# Shaping a minibinder against an anti-sigma factor antagonist

The target is an anti-sigma factor antagonist from the Bacteroidota/Chlorobiota group, possibly one domain of a larger protein.

Target sequence: MLTIDHISDGVIRLSGRFDAAQADMAMKELENVSDDTTLDFEELAYISSMGLGILIKTHKQLQEKGKVMRIINVNKHIKDVFRFTSLDKIFKIE

Starting binder, 83 residues: MSEEEESSELEASSLFLIALILREEKFDPEGFTEEDYRGLVRLARKKGITIEEVVRLVAELFDLDDEEREILRRELEKVAAAQ

Co-folded model of the target and the binder:
């Protein structure tokens, strides 16, 4: 199960598993972001290809508005996924 | 020349992987050309990972079955050997 929480101004926490079953809900939640956004992955254990696709779309959406998507607290598994896909060259990851 | 070639190679490899991610479909041999496999080998070399690691990551990302995984391994090894 994936939970998406608006923690504070511009900060959204993703918790659980970002798998294909959660894609429609996640897309609807993230399509509404329109300003600089920090995605907090501290509680995010897993991300599928569909989850990555949604992150790419969100990044492009914000970039087109001159805004920044930042990702923080990424675990090692997801860092390896970003590194393999070269998304670590595209996303701002801390 | 080296810098321009390297930059072009990285961009192509990124676009290829992003396209695979965005398709949401299973690994499909018809969607992969010899050039695509060469891109994956170059990406692996640049990242310092083995062909086996590429096979594992792609199989996990795209939920490949055993036959698809073996096709991927065979094609990657073939293009790596042709270098």
């Amino acid at each position: 199960m994936l939970t998406i929480d608006h923690i504070s101004d511009g900060v959204i926490r993703l918790s659980g598993r970002f798998d294909a079953a959660q894609a429609d809900m996640a897309m609807k939640e993230l399509e509404n972001v329109s300003d600089d956004t920090t995605l907090d992955f501290e509680e995010l254990a897993y991300i599928s290809s569909m989850g990555l696709g949604i992150l790419i779309k969100t990044h492009k959406q914000l970039q087109e508005k001159g805004k920044v998507m930042r990702i923080i607290n990424v675990n090692k598994h997801i860092k390896d996924v970003f590194r393999f896909t070269s998304l670590d060259k595209i996303f701002k990851i801390e | 020349m080296s810098e321009e070639e390297e930059s072009s190679e990285l961009e192509a490899s990124s676009l290829f992987l992003i396209a695979l991610i965005l398709r949401e479909e299973k690994f499909d041999p018809e969607g992969f050309t010899e050039e695509d496999y060469r891109g994956l080998v170059r990406l692996a070399r640049k990242k310092g990972i083995t062909i086996e690691e590429v096979v594992r990551l792609v199989a996990e990302l795209f939920d490949l079955d055993d036959e698809e995984r073996e096709i991927l391994r065979r094609e990657l090894e073939k293009v790596a050997a042709a270098q």

The site spans the target's Tyr46 to Lys57 and His77 to Lys89, both mostly helical, plus nearby Asp19 and Ala20. All structures and changes in binding here are computed, and none is confirmed by measurement.

Each candidate makes changes to the binder and is compared with the reference, the best design so far.

## Around target Asp80 and Phe84

The first candidate changes Leu17 to Gln and Ile49 to Ala. The starting binder has no reliable pose, so their contacts are unknown. Is this variant going to bind worse?

Prediction: Yes, worse. The pose stays unresolved, leaving no contacts to explain why.

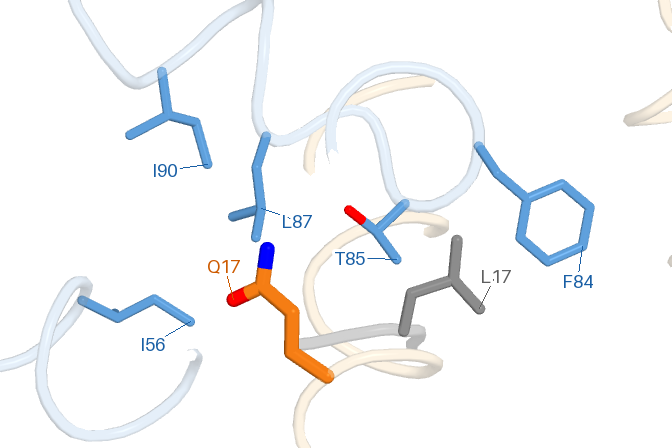
Leu17 to Gln near target Phe84 and Leu87, with the old side chain gray, the new one orange and target residues blue. Each close-up shows one of several predicted models, with close polar atoms joined by dashes; the description keeps to bonds found in a majority of the models.

Again from the starting binder, take Ile49 to Tyr and Val54 to Ala. Is this an improvement?

Prediction: Yes, and it becomes the reference. A clear pose appears: Tyr49 hydrogen-bonds to target Asp80 and lies against Asp80, Arg83 and Phe84, while Ala54 touches Phe84. Tyrosine's ring and hydroxyl plausibly suit this mix of oily and charged surface, though either change could be responsible.

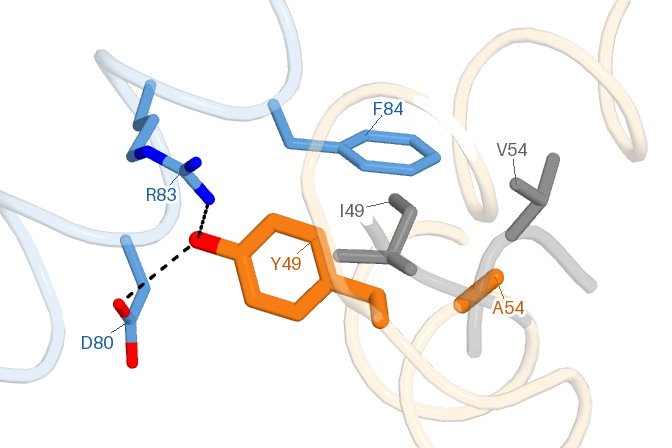
Ile49 to Tyr and Val54 to Ala beside target Asp80, Arg83 and Phe84.

## Across the two target helices

Next come Lys47 to Arg, Leu61 to Met and Phe62 to His. Lys47 hydrogen-bonds with target Arg83, Leu61 rests on target Ser48, Ser49 and Leu52, and Phe62 meets Ser49. Is binding preserved?

Prediction: No, it is greatly reduced, with no reliable pose. Reshaping two neighboring hydrophobic side chains may spoil the fit around target Ser49.

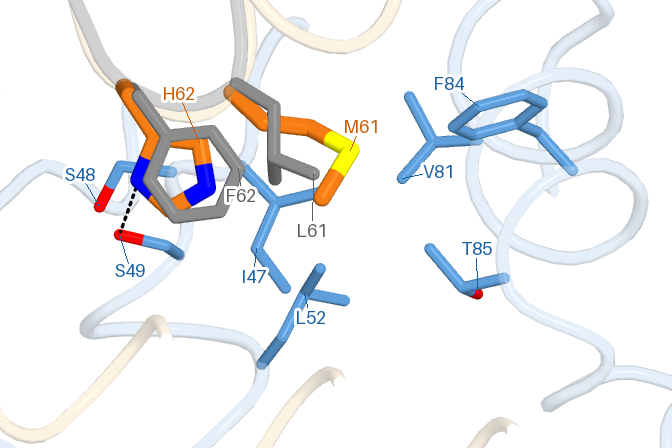
Leu61 to Met and Phe62 to His near target Ser48, Ser49 and Leu52.

Consider Ile21 to Val, Leu57 to Val and Val58 to Glu. Ile21 touches target Ser49 and Leu52, Leu57 touches Asp80 and Phe84, and Val58 touches Phe84. Is the interaction likely to be reinforced?

Prediction: No, badly undermined, and the pose becomes uncertain. Two side chains shrink and a charge lands beside an aromatic ring, all plausible costs.

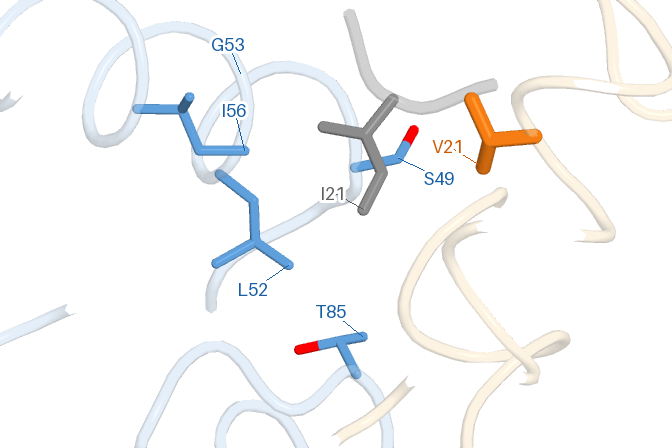
Ile21 to Val, laid onto the earlier pose, near target Ser49 and Leu52.

Now try Ser14 to Asn and Leu57 to Ile. Ser14 hydrogen-bonds to target Ser86, and Leu57 lies against Asp80 and Phe84. Will this bind worse?

Prediction: No, about equally, so the reference stays. Asn14 keeps the hydrogen bond and Ile57 additionally reaches target Val81. Both retain the old chemistry, which may explain the tie.

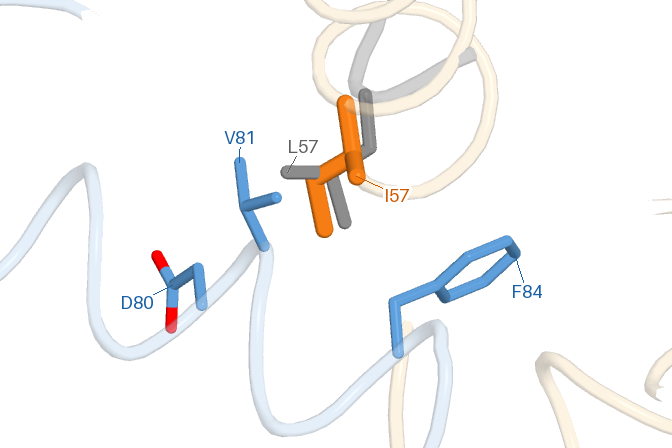
Leu57 to Ile beside target Asp80, Val81 and Phe84.

Another candidate changes Glu24 to Gln and Ala54 to Met. Glu24 forms a salt bridge with target Lys57, and Ala54 touches Phe84. Does it improve on the reference?

Prediction: No, it is a step backward, with no settled pose. Glutamine lacks the charge for a salt bridge, and methionine may crowd the target's ring.

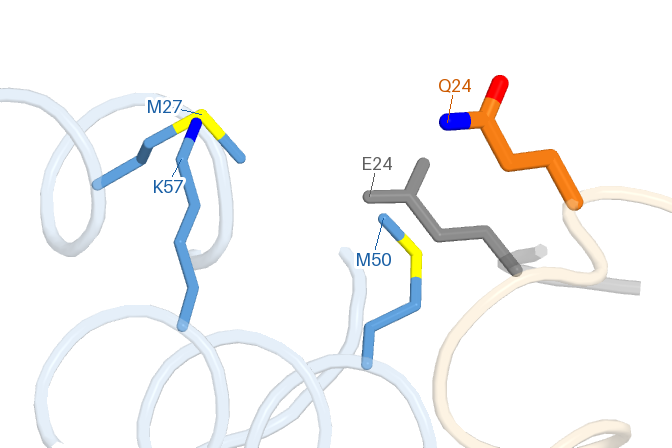
Glu24 to Gln near target Met50 and Lys57.

Take Leu43 to Ile and Tyr49 to Glu. Both old residues touch target Phe84, and Tyr49 also hydrogen-bonds to Asp80. Does binding hold up?

Prediction: No, it is reduced, and no dependable pose emerges. Glutamate gives up the ring and may repel target Asp80.

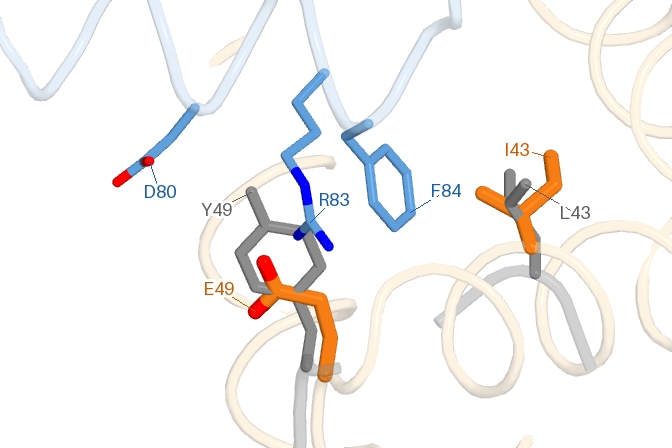
Tyr49 to Glu and Leu43 to Ile near target Asp80, Arg83 and Phe84.

## The binder's fourth helix and its surroundings

Leu57 to Ile returns, now with Asp63 to Glu. Leu57 contacts target Asp80 and Phe84, while Asp63 has no steady partner. Is the interaction likely to be strengthened?

Prediction: Yes, and both changes carry forward. Ile57 again adds target Val81. Glu63 touches target Ser48 and hydrogen-bonds to the Ala20 backbone, and binder Ser14 gains a bond to the Phe84 backbone. Glutamate's extra reach may help, despite the like charge of target Asp19 nearby.

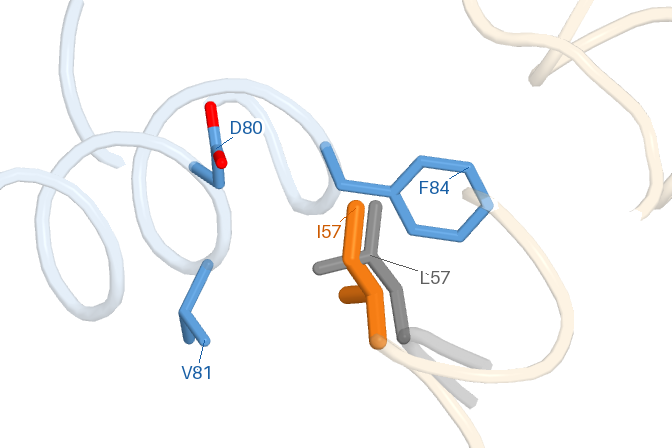
Leu57 to Ile among target Asp80, Val81 and Phe84.

Next are Phe62 to Pro and Glu63 to Arg, at the residues touching target Ser49 and Ser48, respectively. Is this variant going to bind worse?

Prediction: Yes, far worse, without a reliable pose. Arginine might seem a good partner for target Asp19, but proline removes an aromatic ring and may distort the end of the binder's helix.

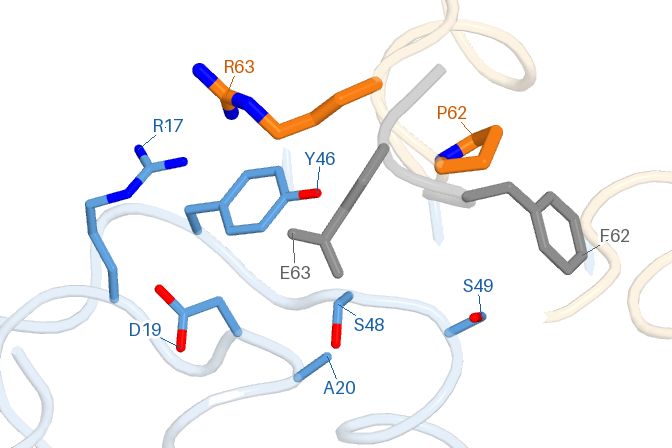
Glu63 to Arg and Phe62 to Pro near target Asp19, Ser48 and Ser49.

Try Glu3 to Pro and Val58 to Ile. Glu3 makes no lasting target contact, and Val58 touches target Phe84. Is this an improvement?

Prediction: Yes, giving a new reference, although binder Ser14 loses its bond to the Phe84 backbone. Pro3 stays off the interface. Ile58 still meets Phe84, and its extra carbon may fill the space better.

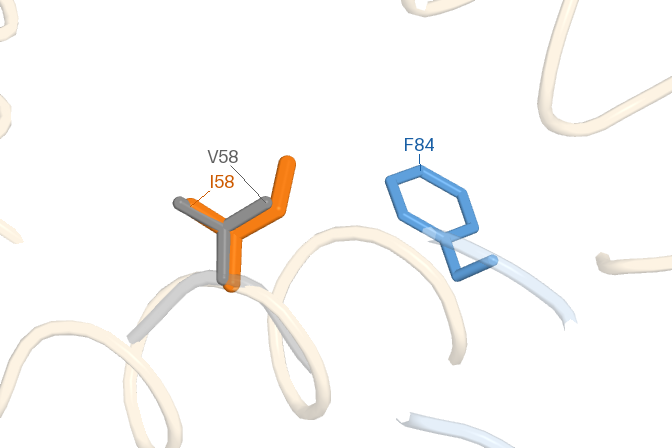
Val58 to Ile against target Phe84.

Now come Leu17 to Tyr, Ile18 to Trp and Arg56 to Asn. Leu17 touches target Phe84, Ile18 touches Leu87, and Arg56 forms a salt bridge with Asp80. Is binding preserved?

Prediction: No, it falls sharply, and the pose is unresolved. The larger rings may not fit, and asparagine cannot replace the charge pairing.

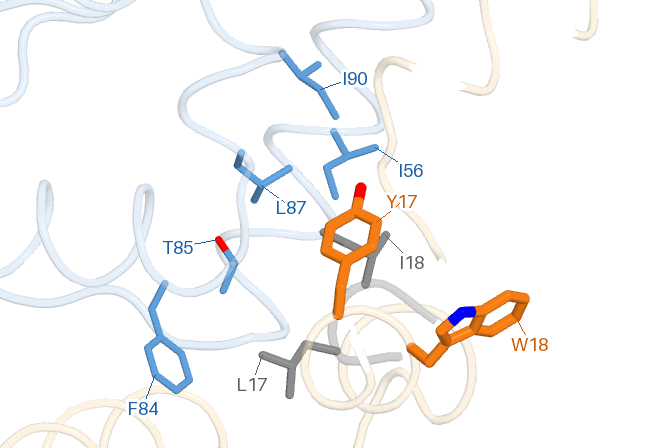
Leu17 to Tyr and Ile18 to Trp near target Phe84, Thr85 and Leu87.

Consider Ala12 to Pro, Leu22 to Ile and Glu60 to Ser. Ala12 has no steady partner, Leu22 touches target Ile56, and Glu60's backbone hydrogen-bonds to target Tyr46. Is the interaction likely to be reinforced?

Prediction: Yes, and all three are kept. Pro12 remains unengaged, Ile22 retains Ile56, and Ser60 adds a hydrogen bond to target His77, perhaps because a short hydroxyl fits there. Elsewhere, binder Leu10 meets target Lys89 and Ser14 regains its bond to Phe84.

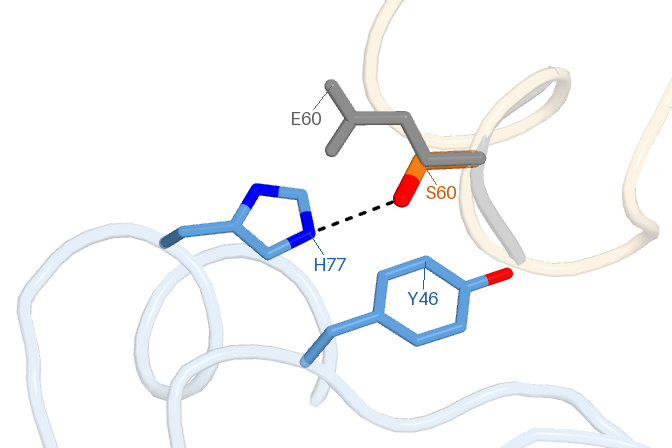
Glu60 to Ser beside target Tyr46 and His77.

## The binder's periphery and the target Ser49 patch

This candidate changes Leu76 to Met and Gln83 to Met, neither in steady contact with the target. Will it bind worse?

Prediction: No, better, so it becomes the reference. Neither methionine engages the target, and the contacts do not explain the gain.

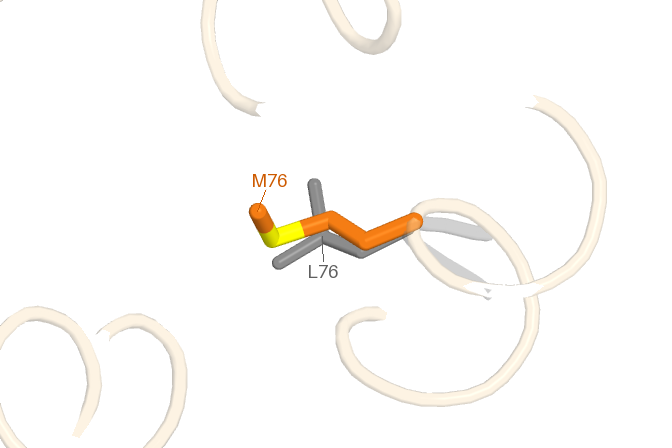
Leu76 to Met, with no target residue close enough to draw.

Take Ser60 to Glu, Leu61 to Tyr and Phe62 to Gly. Ser60 bonds to target Tyr46 and His77, the other two touch target Ser49, and Leu61 also meets Ser48 and Leu52. Does this beat the reference?

Prediction: No, it is a large step backward, with no clear pose. Tyrosine may crowd the patch, while glycine removes a side chain and can loosen a helix.

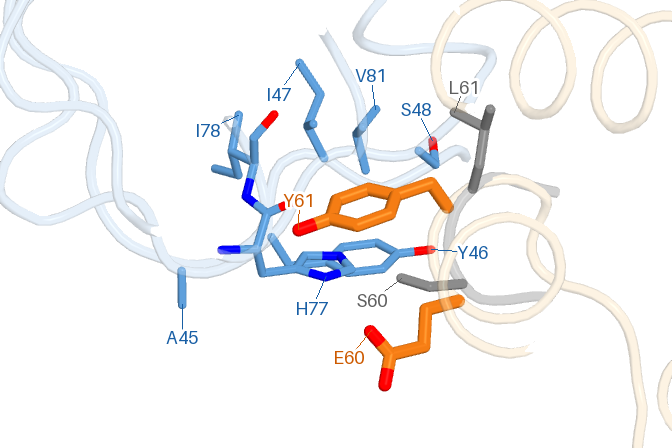
Leu61 to Tyr and Ser60 to Glu, laid onto the earlier pose, near target Tyr46, Ser48 and His77.

Next are Pro3 to Leu and Phe62 to Leu. Only Phe62 has a steady target partner, Ser49. Is binding maintained?

Prediction: No, it is greatly reduced. Neither new leucine holds a target contact. Binder Leu61 loses target Ser48 and Ile22 loses Ile56, though Glu63 gains hydrogen bonds. Leucine may be too small to replace the ring, but the change at position 3 could contribute.

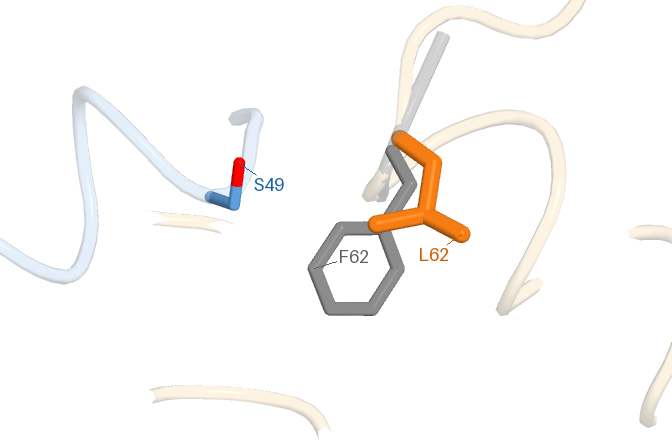
Phe62 to Leu near target Ser49.

Try Ser2 to Asn and Glu4 to Leu, both without lasting target contacts. Is the interaction likely to be strengthened?

Prediction: No, it is left about as it is, and the reference stays. The new residues also sit away from the target.

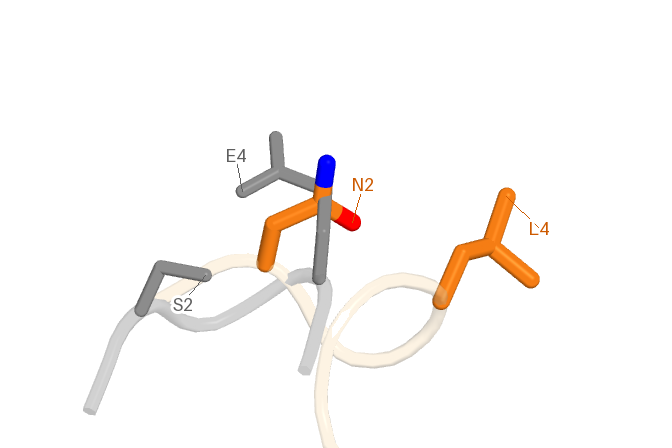
Glu4 to Leu and Ser2 to Asn, with the old binder laid onto the new pose and no target residue close enough to draw.

Ser2 to Asn and Glu4 to Leu now return with Phe32 to Leu, another position with no steady partner. Is this going to bind worse?

Prediction: No, better, and all three carry forward. Since the pair alone ties, Leu32 appears to make the difference in this setting. None engages the target, so any effect is presumably indirect.

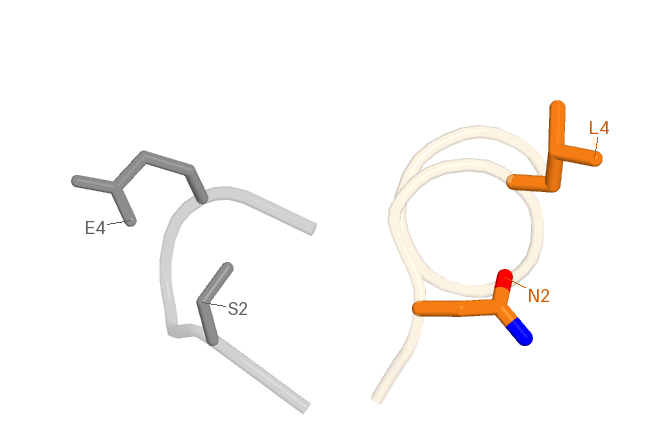
Ser2 to Asn and Glu4 to Leu, with the old binder laid onto the new pose and the target too distant to draw.

## Around target Arg83 and Phe84

Consider Ala44 to Glu, Lys47 to Arg and Ile58 to Thr. Ala44 grazes target Phe84, Ile58 sits against it, and Lys47 hydrogen-bonds with target Arg83 and Ser86. Is this an improvement?

Prediction: No, it is a major setback. Arg47 keeps those bonds, but Glu44 and Thr58 only brush Phe84. Binder Ser14 loses its bond to that residue's backbone, while Ile18 gains target Leu87. More polar surroundings probably suit the ring poorly.

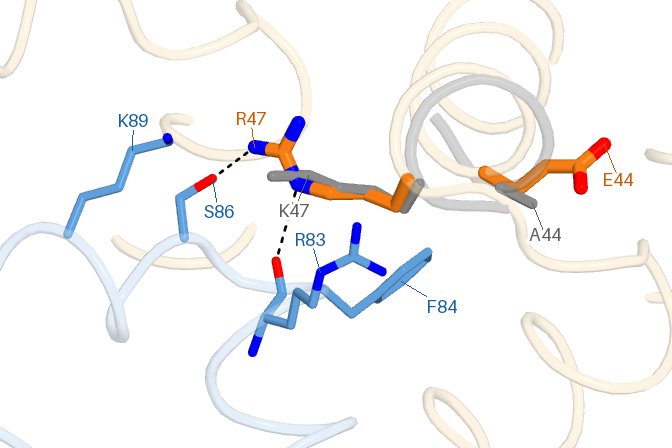
Lys47 to Arg and Ala44 to Glu near target Arg83, Phe84 and Ser86.

Now take Leu17 to Phe, Ile22 to Val and Tyr49 to Phe. Leu17 touches target Phe84, Ile22 grazes Ile56, and Tyr49 hydrogen-bonds to Asp80. Is binding preserved?

Prediction: No, it is reduced. Phe17 and Val22 contact the same partners, and Phe49 keeps its packing but cannot bond to target Asp80. The missing hydroxyl is a plausible cause, though it is not tested alone.

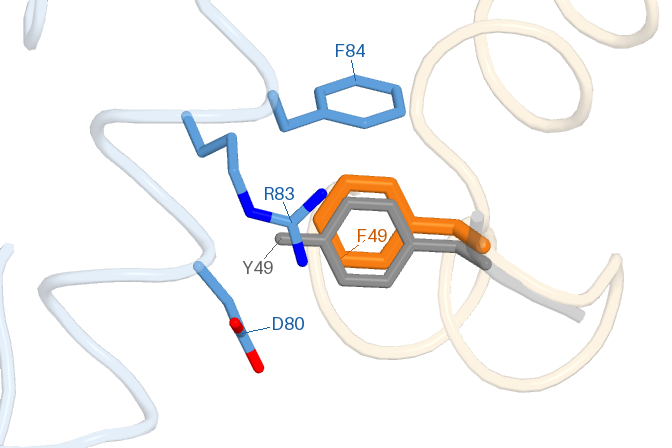
Tyr49 to Phe beside target Asp80, Arg83 and Phe84.

## What this target wants

The best design is the reference that introduces Leu32. It has a confidently modelled interface and is predicted to bind far better than the start.

Final binder: MNPLEESSELEPSSLFLIALIIREEKFDPEGLTEEDYRGLVRLARKKGYTIEEAVRIIASLFELDDEEREILRREMEKVAAAM

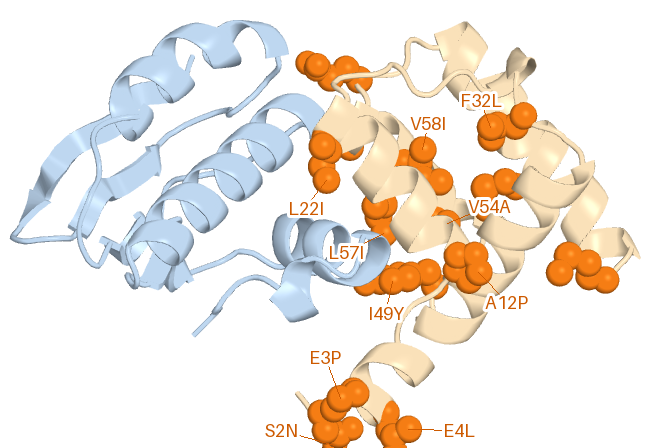
The whole final complex, with the target pale blue, the binder pale orange and side chains that differ from the start as orange spheres.

Because changes come in groups, lessons about single positions are inferences. The predictions favor enclosing target Phe84 with aliphatic side chains: binder Leu17, Leu43, Ile57 and Ile58, plus a small Ala54. Tyr49 completes the enclosure and offers its hydroxyl to target Asp80. Around target Ser49 and Leu52, they favor hydrophobic Ile21 and Leu61, with aromatic Phe62 on Ser49.

At the rim, the favored design uses polar partners: binder Ser14 and Lys47 for target Ser86 and the nearby backbone, Glu24 for Lys57, Ser60 for His77, and Glu63 beside Ser48.

The predictions argue against crowding target Phe84, placing acidic or polar replacements at binder positions 44 and 58, or giving up Tyr49. Take particular care with binder Phe62: every candidate that replaces it is predicted to bind far worse.